Client: How can a nanobody hold a site where charged side chains, aromatic rings and exposed backbone sit side by side? The target is a DUF559 domain-containing protein from Desertihabitans brevis.

Target sequence: METELRLQLLAWGFPEPRVNIWVHDDRGRFLARCDLVWEEFGVVAEYEGDHHRTDPVQWDEDISRADRLSDEHWSVVRVTVRQLRTQPAALRARFVRALTRGGWRP

Starting nanobody: QVQLVESGGGLVQAGGSLRLSCAASGFTTDDLIFRWYRQAPGKEREWVAAINWLGGTTYYADSVKGRFTISRDNAKNTVYLQMNSLKPEDTAVYYCNVRALPSRHTIIVYWGQGTQVTVSA

Structure prediction before any mutation:
Amino acid sequence: METELRLQLLAWGFPEPRVNIWVHDDRGRFLARCDLVWEEFGVVAEYEGDHHRTDPVQWDEDISRADRLSDEHWSVVRVTVRQLRTQPAALRARFVRALTRGGWRP
Amino acid sequence: QVQLVESGGGLVQAGGSLRLSCAASGFTTDDLIFRWYRQAPGKEREWVAAINWLGGTTYYADSVKGRFTISRDNAKNTVYLQMNSLKPEDTAVYYCNVRALPSRHTIIVYWGQGTQVTVSA
Repeated sequence: METELRLQLLAWGFPEPRVNIWVHDDRGRFLARCDLVWEEFGVVAEYEGDHHRTDPVQWDEDISRADRLSDEHWSVVRVTVRQLRTQPAALRARFVRALTRGGWRP
Repeated sequence: QVQLVESGGGLVQAGGSLRLSCAASGFTTDDLIFRWYRQAPGKEREWVAAINWLGGTTYYADSVKGRFTISRDNAKNTVYLQMNSLKPEDTAVYYCNVRALPSRHTIIVYWGQGTQVTVSA
């Protein structure tokens, strides 16, 4: 699923992100494992599978991870299968907004 | 030991200029993204500018584009933020931030202590 999102982002002309990135702070604290990262622009894309919405423990961990990334001033774009397949124009606009806020220029 | 030391902050009148420095030491990789952030009283910290250390490619927030210039000096391991045409809304603590990529799948985030910039009307 992350591969489908990455290929779509490249097809839309966005820069190539790094994949499967482990982010730490300078004190050694693990902050997050991120699906897609544009480190120059401070943007993270997270692909959310359907089970995340029905698993309370995973949902709580997803919220905590988002808070840690936000505390380090990453912009997080959360993506579902539904958004990718049924709302592609709106999803593209969210990435344009996040990346341009981080300094990307198309 | 990685260290980031900001300097160059101060009080300046509107329309004036300041140059901030971020001196870096202790990194074991050159795959680094230097970023400047700022935080005004009562506001969230916001991104200002970035430079890719290896390639020297620069990026700017819309609010500072054309007024601020980020640059590097490889010999001094230092990144600069030249701030021109300063406005009162530029008043903030300015932070140096580094995103180091020591391997293909790892990012380590470093922050400096911050330097105060105050722009009077």

Consultant: It has to balance charge pairing, packing and hydrogen bonding. Every structure and outcome here is computed, with no binding measurements involved. Numbering is sequential along each chain, not an antibody scheme, and residues are the binder's unless called the target's.

Client: Gly55 has no steady contact, while Leu101 in CDR3 rests on target Arg18 and Glu39. With serine in place of Gly55 and valine in place of Leu101, does predicted binding go down?

Consultant: No, it goes up, and this becomes the working design. Val101 keeps both contacts, Ser55 makes no lasting one, and Arg99 and Trp111 gain hydrogen bonds to target His73 and Asp26, respectively. The loop may settle better, though neither substitution can be credited alone.

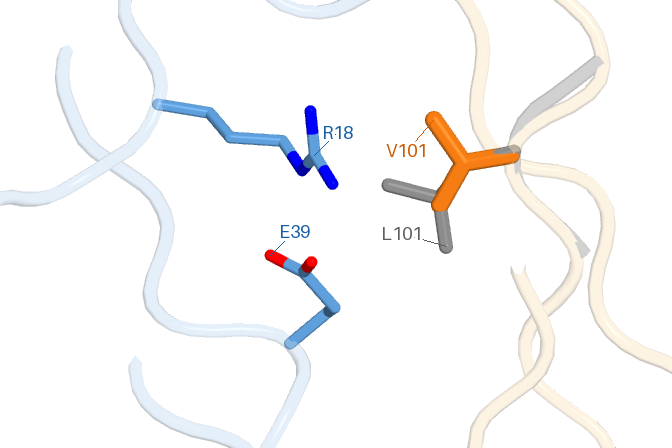
Valine replacing Leu101 beside target Arg18 and Glu39, with old side chains gray, new ones orange and target residues blue. Throughout, dashed lines are the polar contacts of just the one model drawn; the text follows the consensus of the predictions, so the two can differ.

Client: Arg99 bonds to the backbone of target Glu72 and His73 and packs against target Trp74; Ile108 grazes target residues 24–26. Would tyrosine in place of Arg99 and valine in place of Ile108 loosen the grip?

Consultant: No, the modelled grip stays about the same, so the working design stands. Tyr99 lies against target Glu39 and Trp74, and Val108 against target His24. Packing may offset the lost hydrogen bonds.

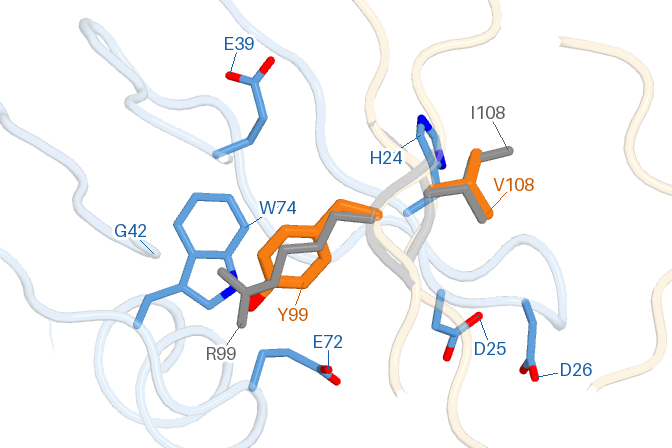
Tyr99 and Val108 with target His24, Glu39, Glu72 and Trp74.

Client: Val101 touches target Arg18 and Glu39, and His105 bonds to the backbone of target Val19, Asn20 and Trp22. What are tryptophan in place of Val101 and tyrosine in place of His105 likely to do to binding?

Consultant: Likely diminish it, by prediction, so neither is kept. Trp101 finds no new partners, and Tyr105 loses the bonds to target Val19 and Asn20, perhaps because its hydroxyl cannot sit where histidine's ring nitrogens do.

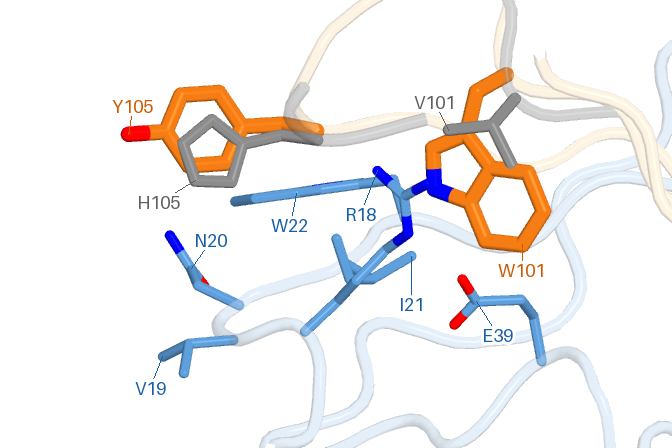
Trp101 and Tyr105 near target Arg18, Val19, Asn20 and Trp22.

Client: Tyr59 in CDR2 hydrogen-bonds to target Glu40 and packs against it and target Phe41 and Gly103. With valine in place of Tyr59 and lysine in place of the lightly engaged Ile108, does binding fall?

Consultant: Yes, predicted binding drops steeply, with no reliable bound arrangement, so both are discarded. Valine lacks tyrosine's reach and hydroxyl, a plausible cause.

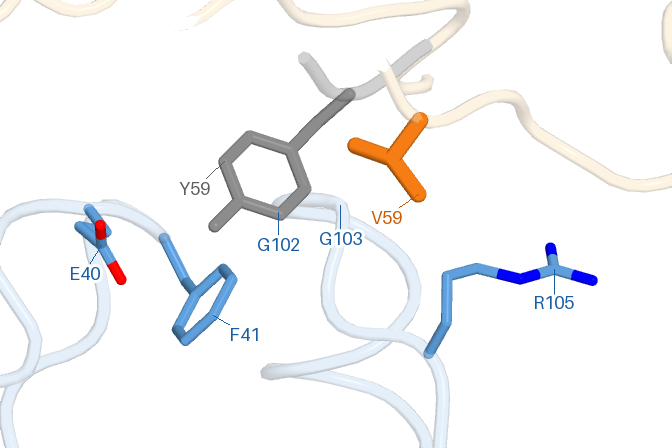
Valine at 59 near target Glu40, Phe41 and Gly103.

Client: At those same positions, would proline in place of Tyr59 and leucine in place of Ile108 weaken the hold?

Consultant: Yes, the predicted hold loosens greatly, and the pair is dropped. No dependable complex emerges. Leucine is a mild change, so I suspect proline, which removes the aromatic ring and may distort the strand.

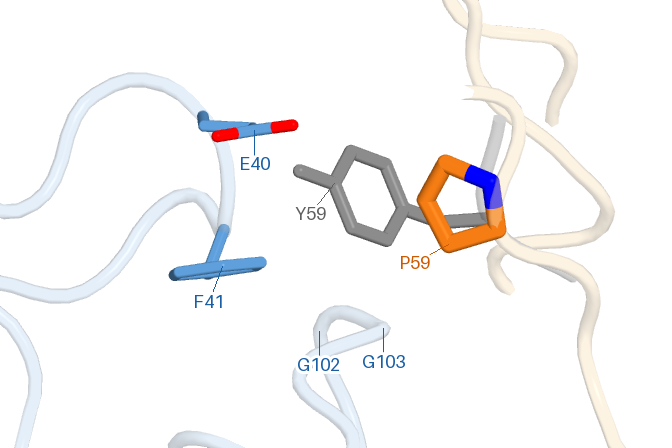
Proline at 59 near target Glu40, Phe41 and Gly103.

Client: Asp31 in CDR1 forms a salt bridge with target Arg18, near target Glu39. Val109 pairs its backbone with target His24 and Asp26. What should alanine in place of Asp31 and phenylalanine in place of Val109 do?

Consultant: Sharply diminish predicted binding, leaving its geometry uncertain; neither stays. Alanine cannot form the bridge, and phenylalanine may crowd the paired strands.

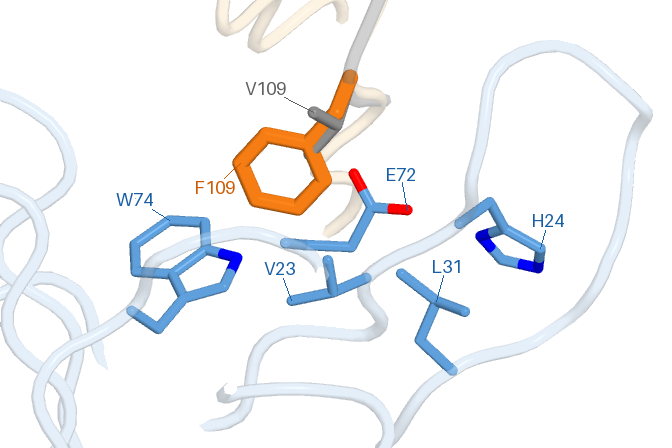
Phenylalanine at 109, overlaid on the earlier pose, near target Val23, His24 and Trp74.

Client: Asn52 hydrogen-bonds to target Glu40. If I introduce arginine in place of Asn52, with glycine in place of the bridging Asp31, does binding go down?

Consultant: Yes, far down in the prediction, with no trustworthy placement, so the working design stands. Any attraction between arginine and target Glu40 may be outweighed by its bulk or the missing bridge.

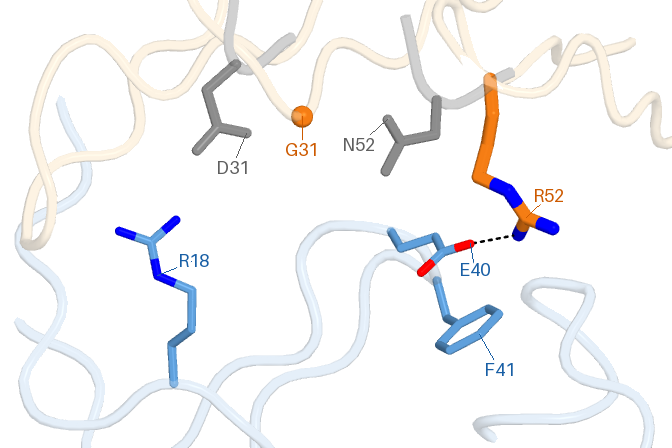
Gly31 and Arg52 with target Arg18, Glu40 and Phe41.

Client: Ile33 lies against target Glu39 and Glu40, and Arg99 still bonds to target backbone. Would a candidate with valine in place of Ile33 and proline in place of Arg99 lose grip?

Consultant: No, its predicted grip tightens, making it the working design. Val33 touches target Glu40, and Pro99 packs against target Glu39 and Trp74. Hydrogen bonds from positions 99 and 52 disappear, but proline may compensate by stiffening CDR3.

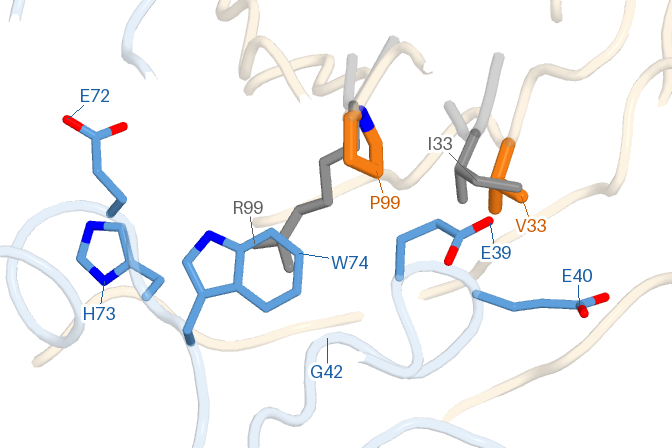
Val33 and Pro99 with target Glu39, Glu40 and Trp74.

Client: Ile107 nestles against target Ile21, Val23 and Val37, pairing its backbone with target Trp22 and His24. What about valine in place of Ile107, plus proline in place of the bridging Asp31?

Consultant: Expect much weaker binding; both are set aside. Pro31 makes no steady contact. Val107 keeps the backbone pairing and target Ile21 but trades target Val23 and Val37 for Trp74. The lost bridge or shallower packing could be responsible.

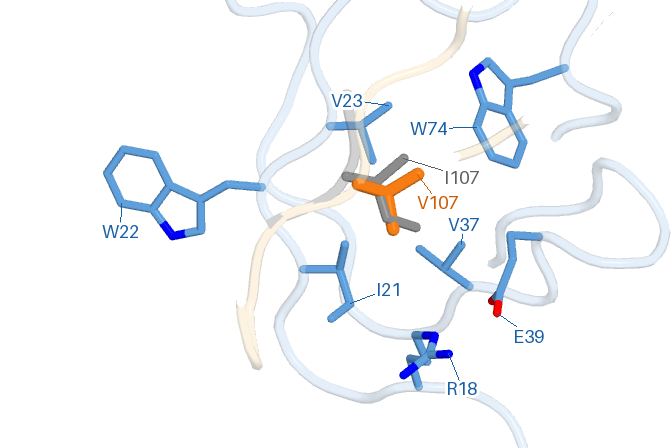
Valine at 107 among target Ile21, Val23, Val37 and Trp74.

Client: Arg35 bonds to target Glu40's backbone and leans on target Phe41; Pro99 touches target Glu39 and Trp74. With glutamate in place of Arg35 and tyrosine in place of Pro99, does binding decline?

Consultant: Yes, the prediction plunges and gives no credible complex, so neither is adopted. Tyr99 is tolerated in an earlier candidate, which points to Glu35 bringing negative charge toward the target's glutamates.

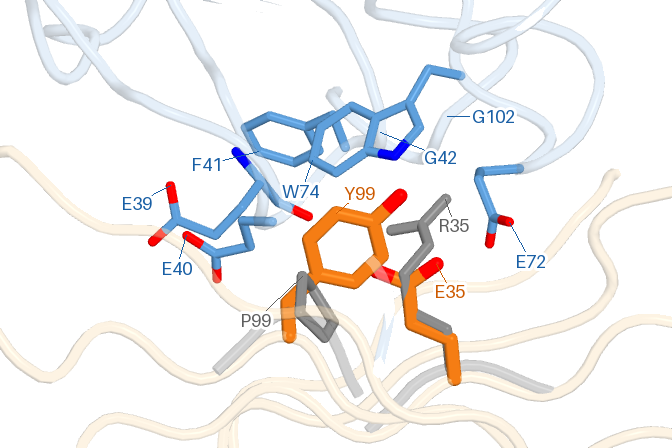
Glu35 and Tyr99, overlaid on the earlier pose, near target Glu39, Glu40 and Trp74.

Client: Would asparagine in place of Arg35, the backbone bonder, and methionine in place of Ile107, on the hydrophobic patch, loosen the grip?

Consultant: Yes, greatly in the model, which finds no settled fit; both are rejected. Asparagine may be too short, and flexible methionine may support the strand less well.

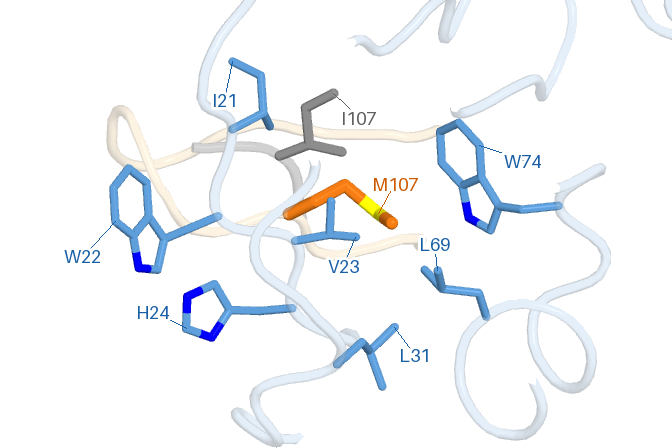
Methionine at 107, overlaid on the earlier pose, near target Ile21, Val23 and Trp74.

Client: What are phenylalanine in place of Tyr59, the partner of target Glu40, and alanine in place of the well-packed Ile107 likely to do?

Consultant: Likely cut predicted binding severely, with no convincing placement, so nothing changes. One removes a bonding hydroxyl and the other most of a hydrophobic side chain; either might matter.

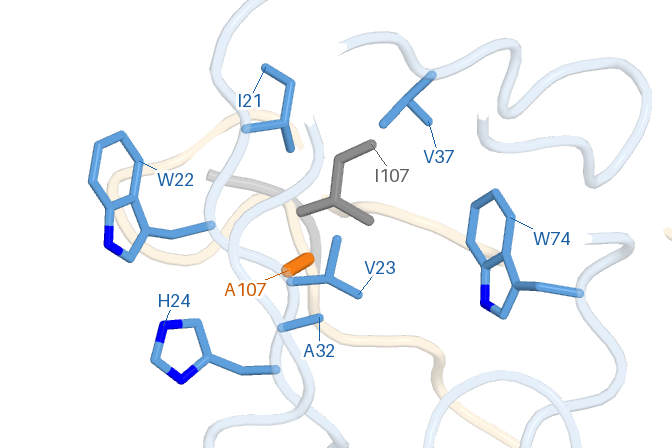
Alanine at 107, overlaid on the earlier pose, near target Ile21, Val23 and Val37.

Client: Val33 and Arg35 both meet target Glu40. With histidine in place of Val33 and tyrosine in place of Arg35, does binding go down?

Consultant: Yes, predicted binding drops heavily and the docking is uncertain, so both go. Neighbouring rings may crowd this spot, and arginine's charge is gone.

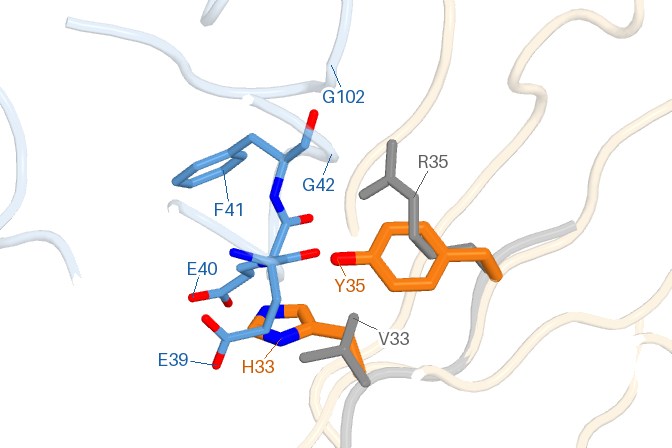
His33 and Tyr35, overlaid on the earlier pose, near target Glu39, Glu40 and Phe41.

Client: Ile107 packs closely, whereas Ile108 only brushes the target. Would arginine in place of Ile107 and leucine in place of Ile108 cost grip?

Consultant: Yes, the computed grip loosens drastically, without a reliable pose, and neither is retained. A charge probably suits the hydrophobic patch poorly.

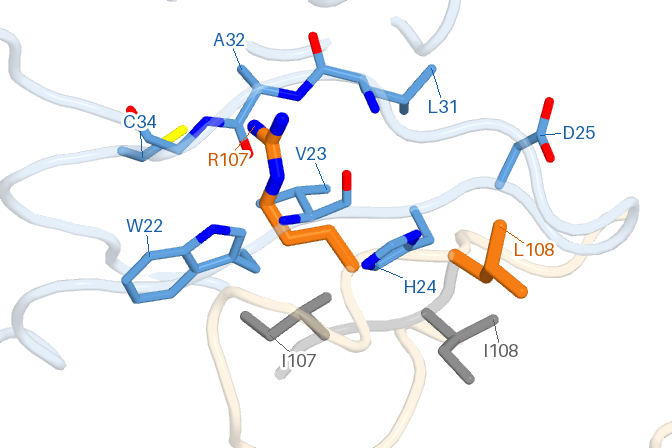
Arg107 and Leu108, overlaid on the earlier pose, near target Trp22, Val23 and His24.

Client: Arg35 and Tyr59 both engage target Glu40 and Phe41. What would leucine in place of Arg35 and glutamate in place of Tyr59 do?

Consultant: Greatly diminish expected binding, with no dependable complex; the working design stands. Leucine's side chain cannot hydrogen-bond, and glutamate may repel target Glu40.

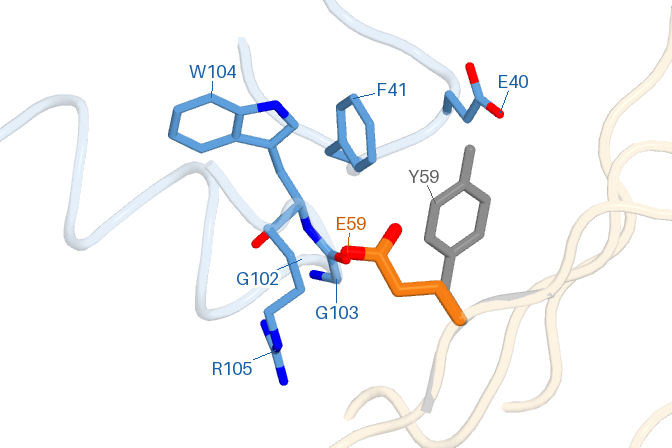
Glutamate at 59, overlaid on the earlier pose, near target Glu40, Phe41 and Arg105.

Client: In CDR3, Pro102 has no steady contact and Arg104 skims target Ile21. With valine in place of Pro102 and glutamate in place of Arg104, does binding fall?

Consultant: No, predicted binding rises, giving a new working design. Neither residue gains contacts; Asn52 regains its bond to target Glu40, while Ile107 leaves target Val37. The contacts don't clearly explain the gain.

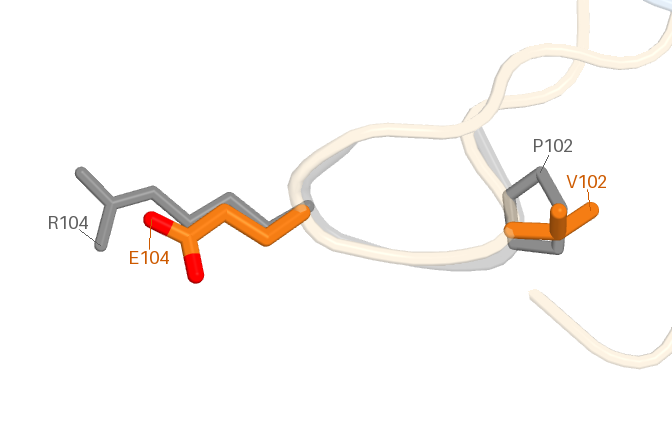
Val102 and Glu104, with no target residue close enough to draw.

Client: Leu32 has no lasting contact, and Val101 touches target Arg18. Would proline in place of Leu32 and leucine in place of Val101 loosen the hold?

Consultant: Yes, the predicted hold weakens greatly, so both are dropped. Leu101 still touches target Arg18, but Asp31's bridge and Asn52's bond vanish. The starting design accommodates Leu101, so Pro32, itself without steady contact, may be distorting CDR1.

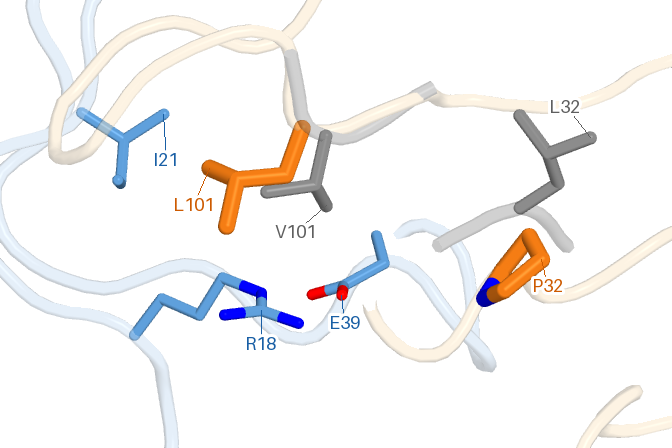
Pro32 and Leu101 with target Arg18, Ile21 and Glu39.

Client: Returning to the pair around target Glu40 and Phe41, what are serine in place of Arg35 and arginine in place of Tyr59 likely to do?

Consultant: Likely reduce predicted binding steeply; neither is kept. Arg59 forms a salt bridge with target Glu40 and bonds to target Gly103's backbone, but Ser35 loses contact, as do Asp31 and Asn52. The new bridge apparently cannot repay those losses.

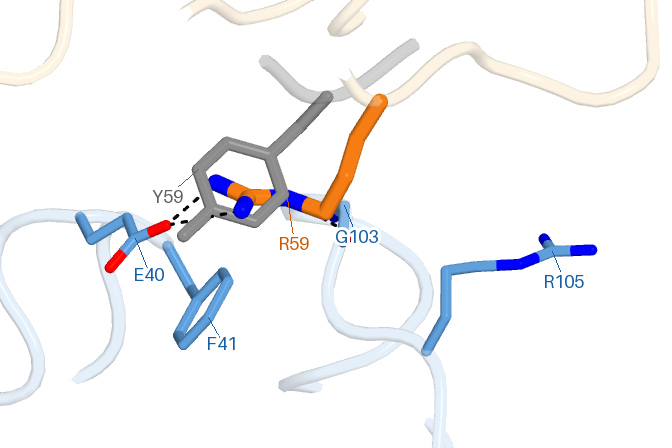
Arginine at 59 with target Glu40, Phe41 and Gly103.

Client: Which design comes out best?

Consultant: The one carrying Val33, Ser55, Pro99, Val101, Val102 and Glu104, with a confidently modelled interface and far better predicted binding than the start.

Final sequence: QVQLVESGGGLVQAGGSLRLSCAASGFTTDDLVFRWYRQAPGKEREWVAAINWLSGTTYYADSVKGRFTISRDNAKNTVYLQMNSLKPEDTAVYYCNVPAVVSEHTIIVYWGQGTQVTVSA

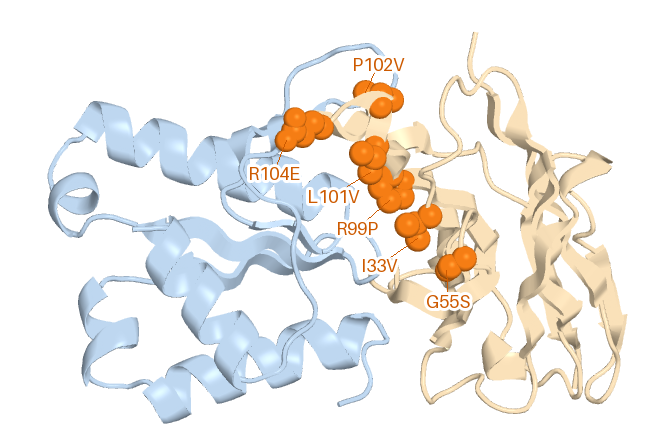
The final complex, target pale blue and binder pale orange, with side chains that differ from the start as orange spheres.

Client: So what does this target want?

Consultant: The predictions favor a CDR3 strand that pairs through positions 105, 107 and 109 with the backbone of target Trp22, His24 and Asp26, with histidine bonding at 105 and isoleucine packing at 107. They favor acidic Asp31 facing target Arg18, and long, basic Arg35, aromatic Tyr59 and polar Asn52 around target Glu40. Framework Tyr37, Arg45 and Trp111 cover target His73, and Asp62 pairs with target Arg105. Compact side chains suit 33, 99 and 101.

Substitutions come in pairs, so individual blame remains an inference. Still, the predictions argue against replacing Asp31, Arg35, Tyr59 or Ile107, adding acids beside the target's glutamates, putting proline at 32, or placing bulky rings at 33, 101 or 109.